Designing an antibody Fv against a Vibrio phosphotransferase system IIA component

Our target is a phosphotransferase system IIA component from Vibrio, or possibly one domain of it. The site consists mostly of strands and loops, where acidic and polar side chains mix with hydrophobic ones. Every structure and outcome here is computed rather than measured, and may be mistaken.

The target sequence is: MVIQFKSGKIILTPHEVVVRLGDTNFATLQADADMITLMTNGANIMIANGSGSKWSIKLDDETQLQTIAQTLGCDVL

The starting Fv is: VH: QVQLVQSGAEVKKPGASVKVSCKAFGYTLDAPRSHWVRQAPGQGLEWVGWISLYNGETNYAQKFQGRVTMTRDTSISTAYMELSRLRSDDTAVYYCARRAIGTGGTDIWGQGTMVTVSS VL: DIQMTQSPSSVSASVGDRVTIACRASESVLFFFNWYQQRPGKAPQLLIYAANYLQSGVPSRFSGSGSGTDFTLTINSLQPEDFATYYCQQNWDTPYTFGGGTKLEIK

The two are predicted to dock like this:
């Protein structure tokens, strides 16, 4: 599944998340799906807490966040 | 409902190796990491490491680096932990555990496998 | 490695009491922090994840608070089944270290 957002696109598979930033894909973030935390509470943040890399990105809205949660089956805080 | 079933108790001599298995029932691989935690008699919990059941990636606590090997067989939903060059202070109950997806800690635990190392 | 320091190491209390257990991380773990209960002879069970979120099926008399380095588990109106050892754990950075445990004894 691919989600378009203001900062780029998010590619979801059953096992991993890939974020490509910008129109030219100037940066790529990757995490295993089980390392993802989603936070709503006014922030709409996706956090990846991997063993080798940790990152967070702000999503455009709660709809995108809930779509990711539903696709990955992960908790929303 | 998910259940983790571990292999039976083991008695080993110093210098030997032990391999503990952990088989998942109920559903497979929606939580791709298997964690291993040990507890010496009367002592606290000690994290040993994890293995990704998805891709086989491992992470070991430094204390076990070089003596522990974790493997998996995804066809039977089973994770393995092997500890080599055993010594008496490796005597412990060894638990496997899996977490639900999200930020949660470990939430499904095996029954534990007692490993006794004695001369 | 991130060291987790629990206090007290043991506590004796009566049914109905309010009990508080503290845990301190040697560096910030944000909210990547869990509490476990272990009854004698049993595997640990998750009580609280992400510092203050109650695991499904855990009684509401359990609560967690804190972030960063200082965390607290509170048990309101202690029950006989709460006799157990309690462990904190951080899952911010590997190794995912545990605290030393707090043994709760019912008077």
């Amino acid at each position: 599944m691919v989600i378009q957002f203001k900062s780029g696109k998010i590619i979801l598979t059953p096992h991993e998340v890939v974020v490509r930033l910008g129109d030219t894909n100037f940066a790529t973030l990757q995490a295993d799906a089980d390392m993802i935390t989603l936070m709503t509470n006014g922030a709409n943040i996706m956090i990846a807490n991997g063993s080798g890399s940790k990152w967070s990105i702000k999503l455009d809205d709660e709809t995108q966040l809930q779509t990711i949660a539903q696709t990955l089956g992960c908790d929303v805080l | 409902q998910v259940q983790l079933v571990q292999s039976g108790a083991e008695v080993k001599k110093p210098g030997a190796s032990v391999k503990v298995s952990c088989k998942a029932f109920g559903y497979t691989l929606d939580a791709p990491r298997s964690h291993w935690v040990r507890q010496a008699p009367g002592q606290g919990l000690e994290w040993v490491g994890w293995i990704s059941l998805y891709n086989g990636e491992t992470n070991y606590a430094q204390k076990f680096q070089g003596r522990v090997t974790m493997t998996r067989d995804t066809s039977i939903s089973t994770a393995y932990m092997e500890l080599s060059r055993l010594r008496s202070d490796d005597t412990a109950v060894y638990y496997c555990a899996r977490r639900a997806i999200g930020t949660g800690g470990t939430d499904i635990w095996g029954q534990g496998t007692m490993v006794t190392v004695s001369s | 490695d991130i060291q987790m320091t629990q206090s007290p190491s043991s506590v004796s209390a009566s049914v109905g009491d309010r009990v508080t257990i503290a845990c301190r991380a040697s560096e910030s773990v944000l909210f990547f922090f869990n509490w476990y209960q272990q009854r004698p002879g049993k595997a640990p069970q998750l009580l609280i994840y992400a510092a203050n979120y109650l695991q499904s099926g855990v009684p509401s008399r359990f609560s967690g608070s804190g972030s960063g380095t200082d965390f607290t588990l509170t048990i309101n109106s202690l029950q006989p089944e709460d006799f157990a050892t309690y462990y904190c754990q951080q899952n911010w950075d590997t190794p995912y270290t545990f605290g030393g445990g707090t043994k709760l004894e019912i008077k």

I mark binder residues HC for the heavy chain and LC for the light chain, and residues without a chain label belong to the target. Numbering runs sequentially along each chain, without an antibody scheme.

In the starting model, HC R33 forms salt bridges with D32 and D34, while HC Y54 rests against H15. LC F31 covers T37, M39 and I47, LC W92 lies against N49 and K54, and LC D93 pairs with K54. Each candidate is built on the parent, meaning the best design so far.

1. We begin with HC Y54T/R99L. The tyrosine, in CDR-H2, contacts H15, and the arginine, in CDR-H3, hydrogen bonds to the backbone of D34. This candidate underperforms in silico, so we keep the parent. Both replacements only graze their old partners. HC I101 now meets M35 and HC G102 makes a backbone hydrogen bond with D34, but these gains apparently do not cover the losses.

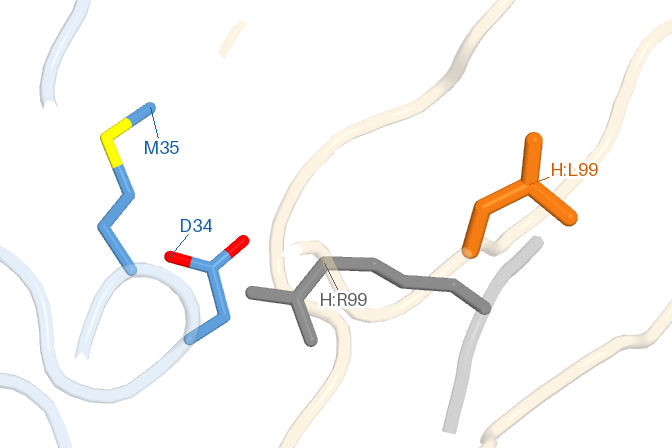
HC R99L is shown near D34 and M35, with the old side chain gray, the new one orange and target residues blue. The close-ups each come from a single predicted structure, whose polar contacts are dashed; the text follows the consensus of the predictions, so the two can differ.

2. Next comes HC Y54N with LC F31M/Y53W. The old residues touch H15, the T37, M39 and I47 patch, and L77, respectively. The set is predicted to destabilize the complex and is dropped. Contacts with H15 and L77 survive, but the methionine reaches only M39. A flexible chain may cover this patch less well than a ring, though the other mutations could contribute.

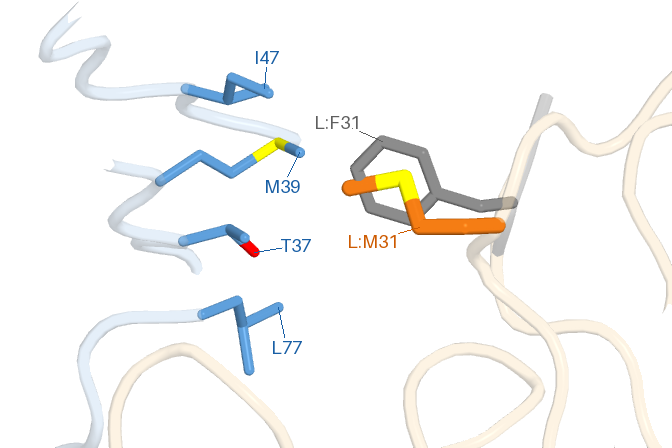
LC F31M is shown with T37, M39, I47 and L77.

3. Now consider LC Y53L/D93T/Y96N. In the parent, LC Y53 lies on L77, LC D93 pairs with K54, and LC Y96 brushes M35. In silico, the candidate underperforms by a wide margin, and the parent stays. No reliable bound arrangement emerges, so we have no new contacts to read. Removing the charge opposite K54 is one plausible cause.

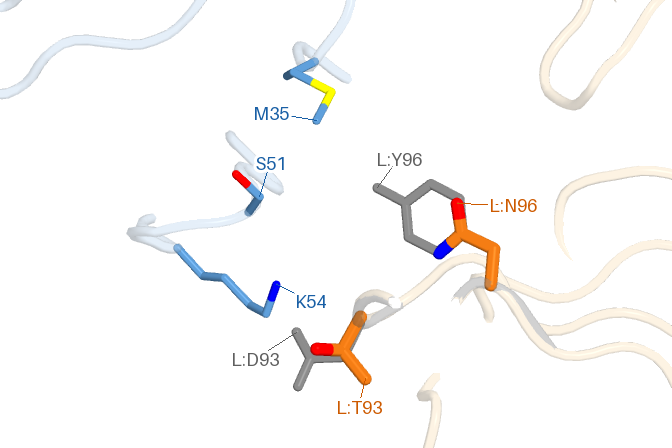
LC D93T/Y96N is overlaid on the parent's pose beside M35, S51 and K54.

4. HC P32H/I101D changes a CDR-H1 proline that sits against D34 and a CDR-H3 isoleucine that just reaches G73. Predicted stability is essentially unchanged, and we retain the parent. The histidine skims D34, and the aspartate has no lasting partner. This suggests that neither original contact is essential.

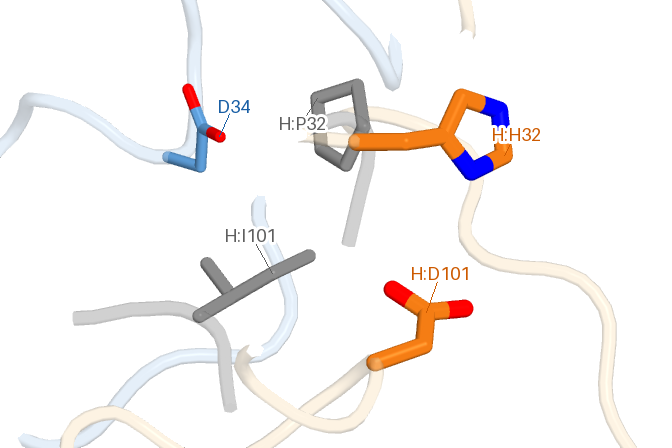
HC P32H/I101D appears near D34, with the parent overlaid on the candidate's pose.

5. LC F32Y/Y53R alters a CDR-L1 ring lying against N49 and a CDR-L2 ring lying against L77. The pair is predicted to stabilize the complex, and this candidate becomes the parent. The tyrosine keeps N49 and adds a hydrogen bond to T37. The arginine keeps L77 and bonds to the V76 backbone, while LC A50 also settles against L77. Adding polar bonds while preserving packing is the likely benefit, but we cannot divide the credit.

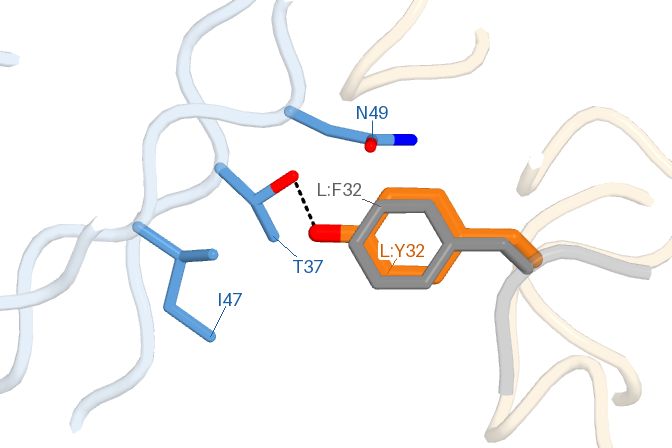
LC F32Y is shown among T37, I47 and N49.

6. We turn to HC G105S with LC Y32R. The glycine has no regular target contact, whereas the tyrosine engages T37 and N49. This combination badly underperforms in silico and is discarded. The serine finds no partner, and the arginine bonds to the backbones of D34 and I36. The binder shifts, and LC F31 loses T37, M39 and I47. The new hydrogen bonds probably cannot repay that lost packing.

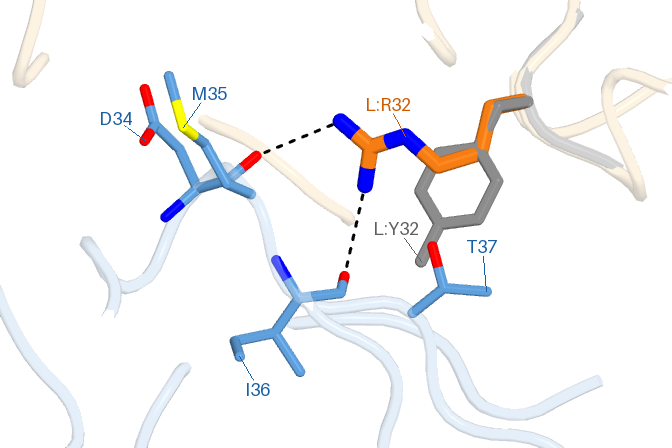
LC Y32R appears with D34, M35, I36 and T37, with the parent overlaid on the candidate's pose.

7. Here we combine HC R33E with LC Y49T/R53Y. HC R33 bridges D32 and D34, the framework residue LC Y49 hydrogen bonds to D75, and LC R53 contacts V76 and L77. The prediction is strong destabilization, so the parent stands. The binder cannot be placed with confidence. Putting a glutamate opposite the target's aspartates should cause repulsion, making it my main suspect, although it is not tested alone.

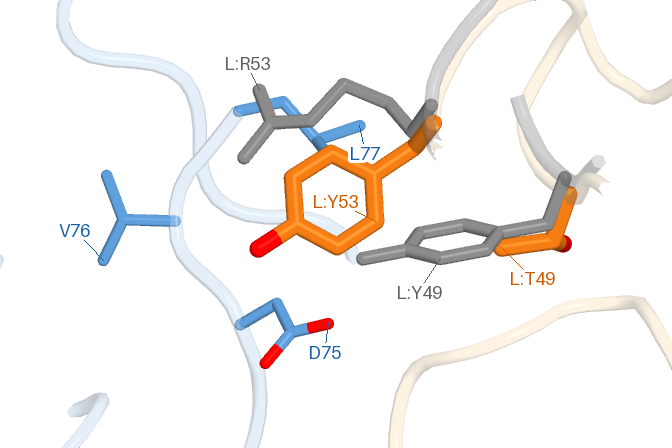
LC Y49T/R53Y is overlaid on the parent's pose near D75, V76 and L77.

8. Take HC W50Y/T103K with LC Y32N. The tryptophan lies against S51, the threonine grazes C74 and D75, and LC Y32 holds T37 and N49. The candidate greatly underperforms the parent in silico and is set aside. Its pose is too uncertain for contacts to explain the result. Losing the ring at LC 32 may matter, as may either heavy-chain mutation.

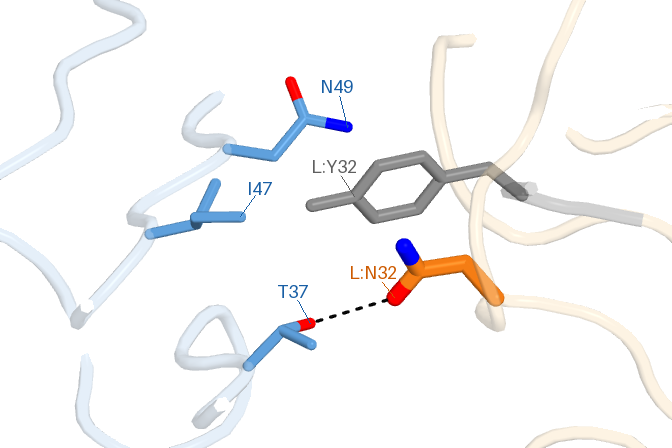
LC Y32N is shown with T37, I47 and N49.

9. HC N55R comes with LC F31W/Y32L. The asparagine lightly touches D32, while the light-chain rings together span T37, M39, I47, N49 and L77. These mutations are predicted to destabilize the complex severely, and none is kept. The arginine gains salt bridges to E16 and D32, but the tryptophan retains only M39, and the leucine hardly reaches T37 or N49. Lost aromatic packing seems to outweigh the added charge pairing.

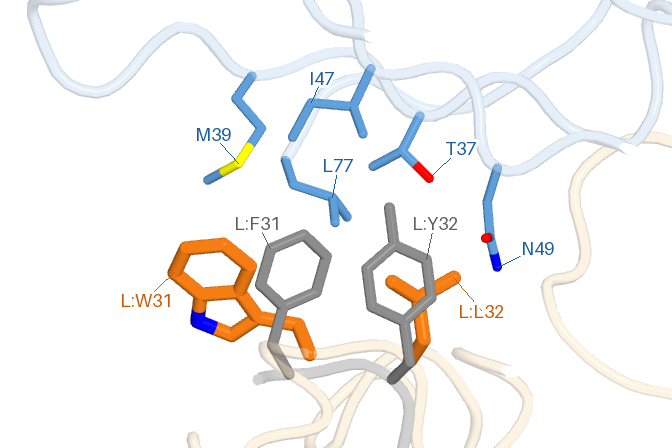
LC F31W/Y32L is shown with T37, M39, I47, N49 and L77.

10. In HC E57L with LC Y32W, we replace a glutamate close to the like-charged D32 and the tyrosine bonded to T37. The result underperforms in silico, leaving the parent in place. The leucine makes no lasting contact. The tryptophan meets I47 and N49 but lacks the T37 bond. LC F31 also loses T37 and I47, and LC Y49 loses its bond to D75. The larger ring may be disturbing its neighbours.

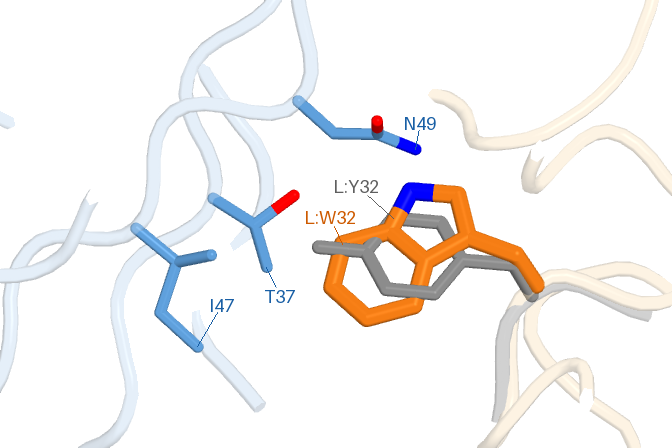
LC Y32W is drawn beside T37, I47 and N49.

11. Now we try HC R33G/G102A with LC F31V. The arginine pairs with D32 and D34, the glycine brushes I36, and the phenylalanine covers T37, M39, I47 and L77. A large destabilization is predicted, and we stay with the parent. No dependable pose is available to inspect. Stripping away both the salt bridges and the ring is a likely cause, and the alanine's methyl group might add crowding.

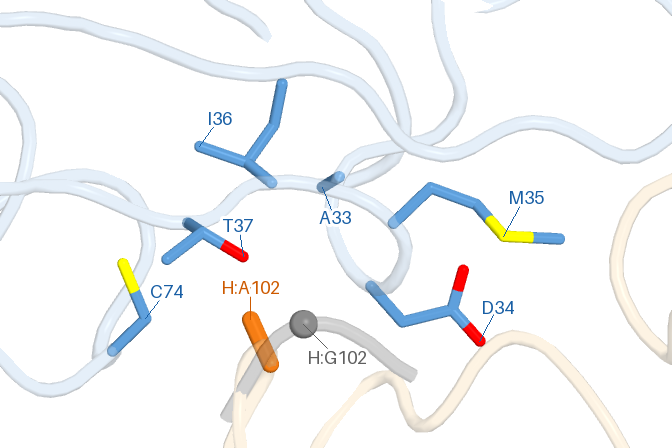
HC G102A is overlaid on the parent's pose near A33 through T37 and C74.

12. HC A31T/S52L/G104Y makes a mutation in each heavy-chain CDR. The alanine just touches H15, and neither the serine nor the glycine has a steady partner. This candidate outperforms in silico and takes over as parent. The tyrosine now lies against D75, the leucine grazes D32, and the threonine has no consistent contact. Extra packing from the CDR-H3 ring is the simplest explanation, though its effect is not isolated.

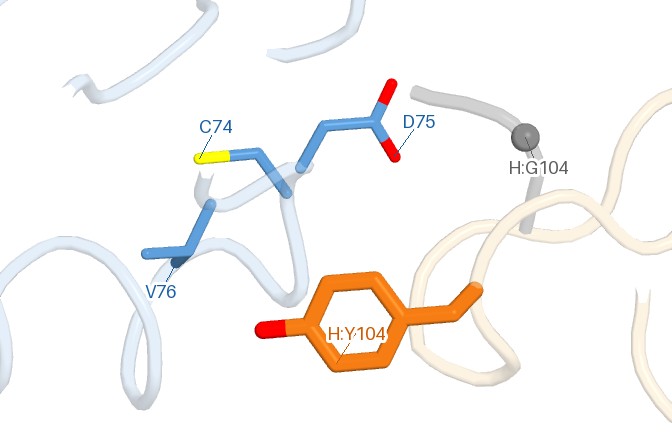
HC G104Y appears near C74, D75 and V76, with the parent overlaid on the candidate's pose.

13. HC Y54S with LC D93E revisits the ring on H15 and the aspartate paired with K54. Together they are predicted to destabilize the complex, so neither is carried forward. Both new side chains lack steady target contact. Serine is probably too small to reach H15, and glutamate keeps the charge but may place it poorly. A salt bridge depends on geometry as well as sign.

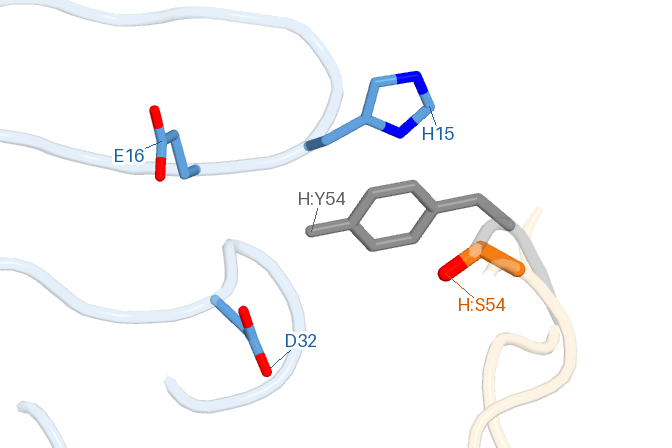
HC Y54S is shown near H15, E16 and D32.

14. Consider HC P32Y/A100S/I101D. The proline contacts D34, the alanine has no regular partner, and the isoleucine now rests against D34 and G73. In silico, this set outperforms the parent and replaces it. The tyrosine keeps D34, the aspartate keeps G73, and the serine stays unengaged. Nearby, HC T31 bonds to the P14 backbone, HC R33 gains a backbone hydrogen bond to D34, and HC Y104 reaches C74. The benefit may come from the loops settling differently. HC I101D also appears in the neutral fourth candidate, so its companions or the changed background probably matter.

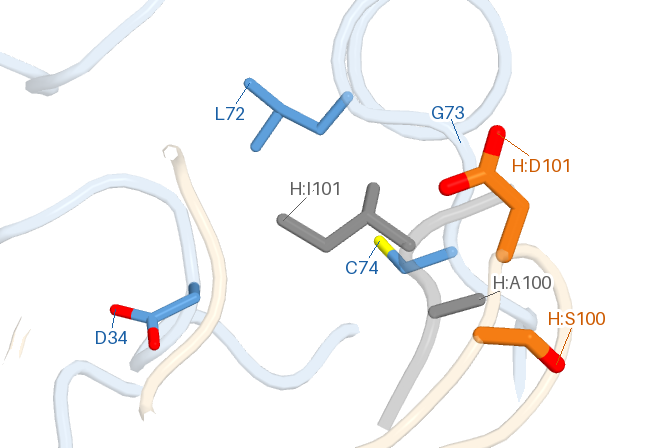
HC A100S/I101D is shown with D34, L72, G73 and C74.

15. HC E57D with LC L30I shortens the acid near D32 and swaps a leucine that has no steady target contact. The candidate performs on a par with the parent in silico and is not adopted. Neither new residue engages the target. Withdrawing the like charge brings no clear gain, which suggests that any repulsion there is mild.

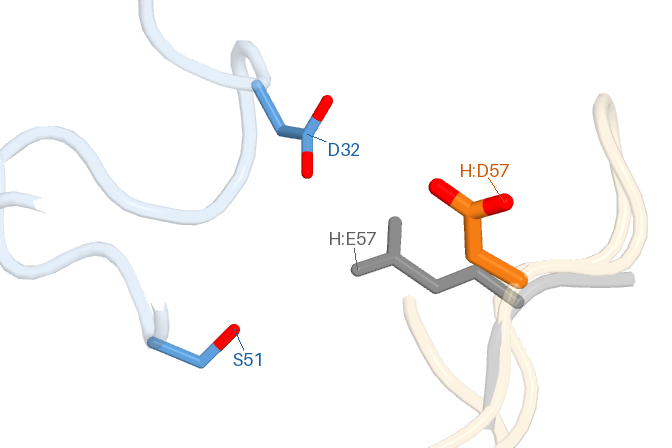
HC E57D is drawn near D32 and S51.

16. HC Y32P with LC Y32F/R53Y restores the starting residues at these positions. In the parent, HC Y32 contacts D34, LC Y32 engages T37 and N49, and LC R53 pairs with D75 while holding V76 and L77. The reversion is predicted to destabilize the complex, and the parent remains. The restored rings still meet N49 and L77, but their predecessors' polar bonds disappear, and the proline only skims D34. LC F31 and LC A50 also lose L77, and LC Y49 loses its D75 bond. The parent's residues seem to support a wider network.

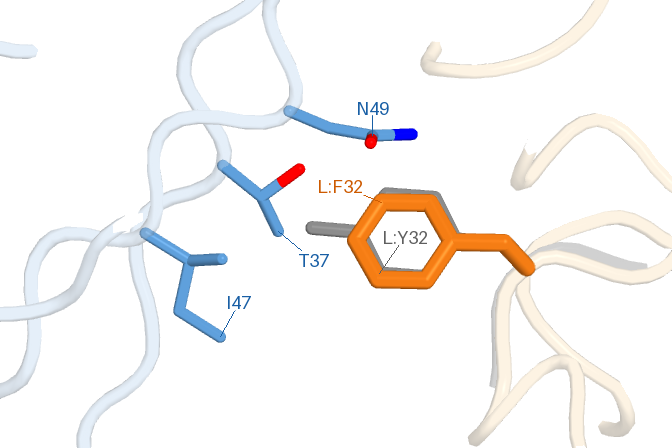
LC Y32F is shown beside T37, I47 and N49.

The best design overall is candidate 14, which far outperforms the start in silico and has a confidently modelled interface. It carries HC A31T/P32Y/S52L/A100S/I101D/G104Y and LC F32Y/Y53R.

Its sequence is: VH: QVQLVQSGAEVKKPGASVKVSCKAFGYTLDTYRSHWVRQAPGQGLEWVGWILLYNGETNYAQKFQGRVTMTRDTSISTAYMELSRLRSDDTAVYYCARRSDGTYGTDIWGQGTMVTVSS VL: DIQMTQSPSSVSASVGDRVTIACRASESVLFYFNWYQQRPGKAPQLLIYAANRLQSGVPSRFSGSGSGTDFTLTINSLQPEDFATYYCQQNWDTPYTFGGGTKLEIK

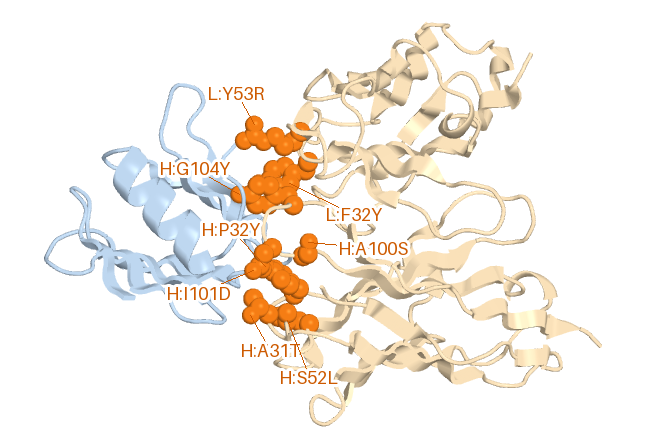
The final complex shows the target in pale blue, the binder in pale orange, and side chains that differ from the start as orange spheres.

So what does this target want from a binder? The predictions favor a positive charge facing each acidic patch: HC R33 at D32 and D34, and LC R53 at D75, where its long side chain also packs against L77. Over the strands, they favor phenylalanine at LC 31 to cover T37, M39 and I47, and tyrosine at LC 32 to pack on N49 while bonding to T37.

The favored design also has tyrosine at HC 104, which in the final model lies against T37, C74, D75 and L77 and bonds to the backbones of L38 and D75. Rings at HC 32, HC 54 and LC 92 meet D34, H15, and N49 and K54, respectively, and a short acid at LC 93 pairs with K54.

Because the mutations come in groups, these preferences are inferences. With that caution, the predictions argue against removing the charge at HC 33, shrinking HC 54, lengthening or neutralizing LC 93, and trading the rings at LC 31 and LC 32 for bulkier or nonaromatic side chains. They favor adding hydrogen bonds where the existing packing stays intact.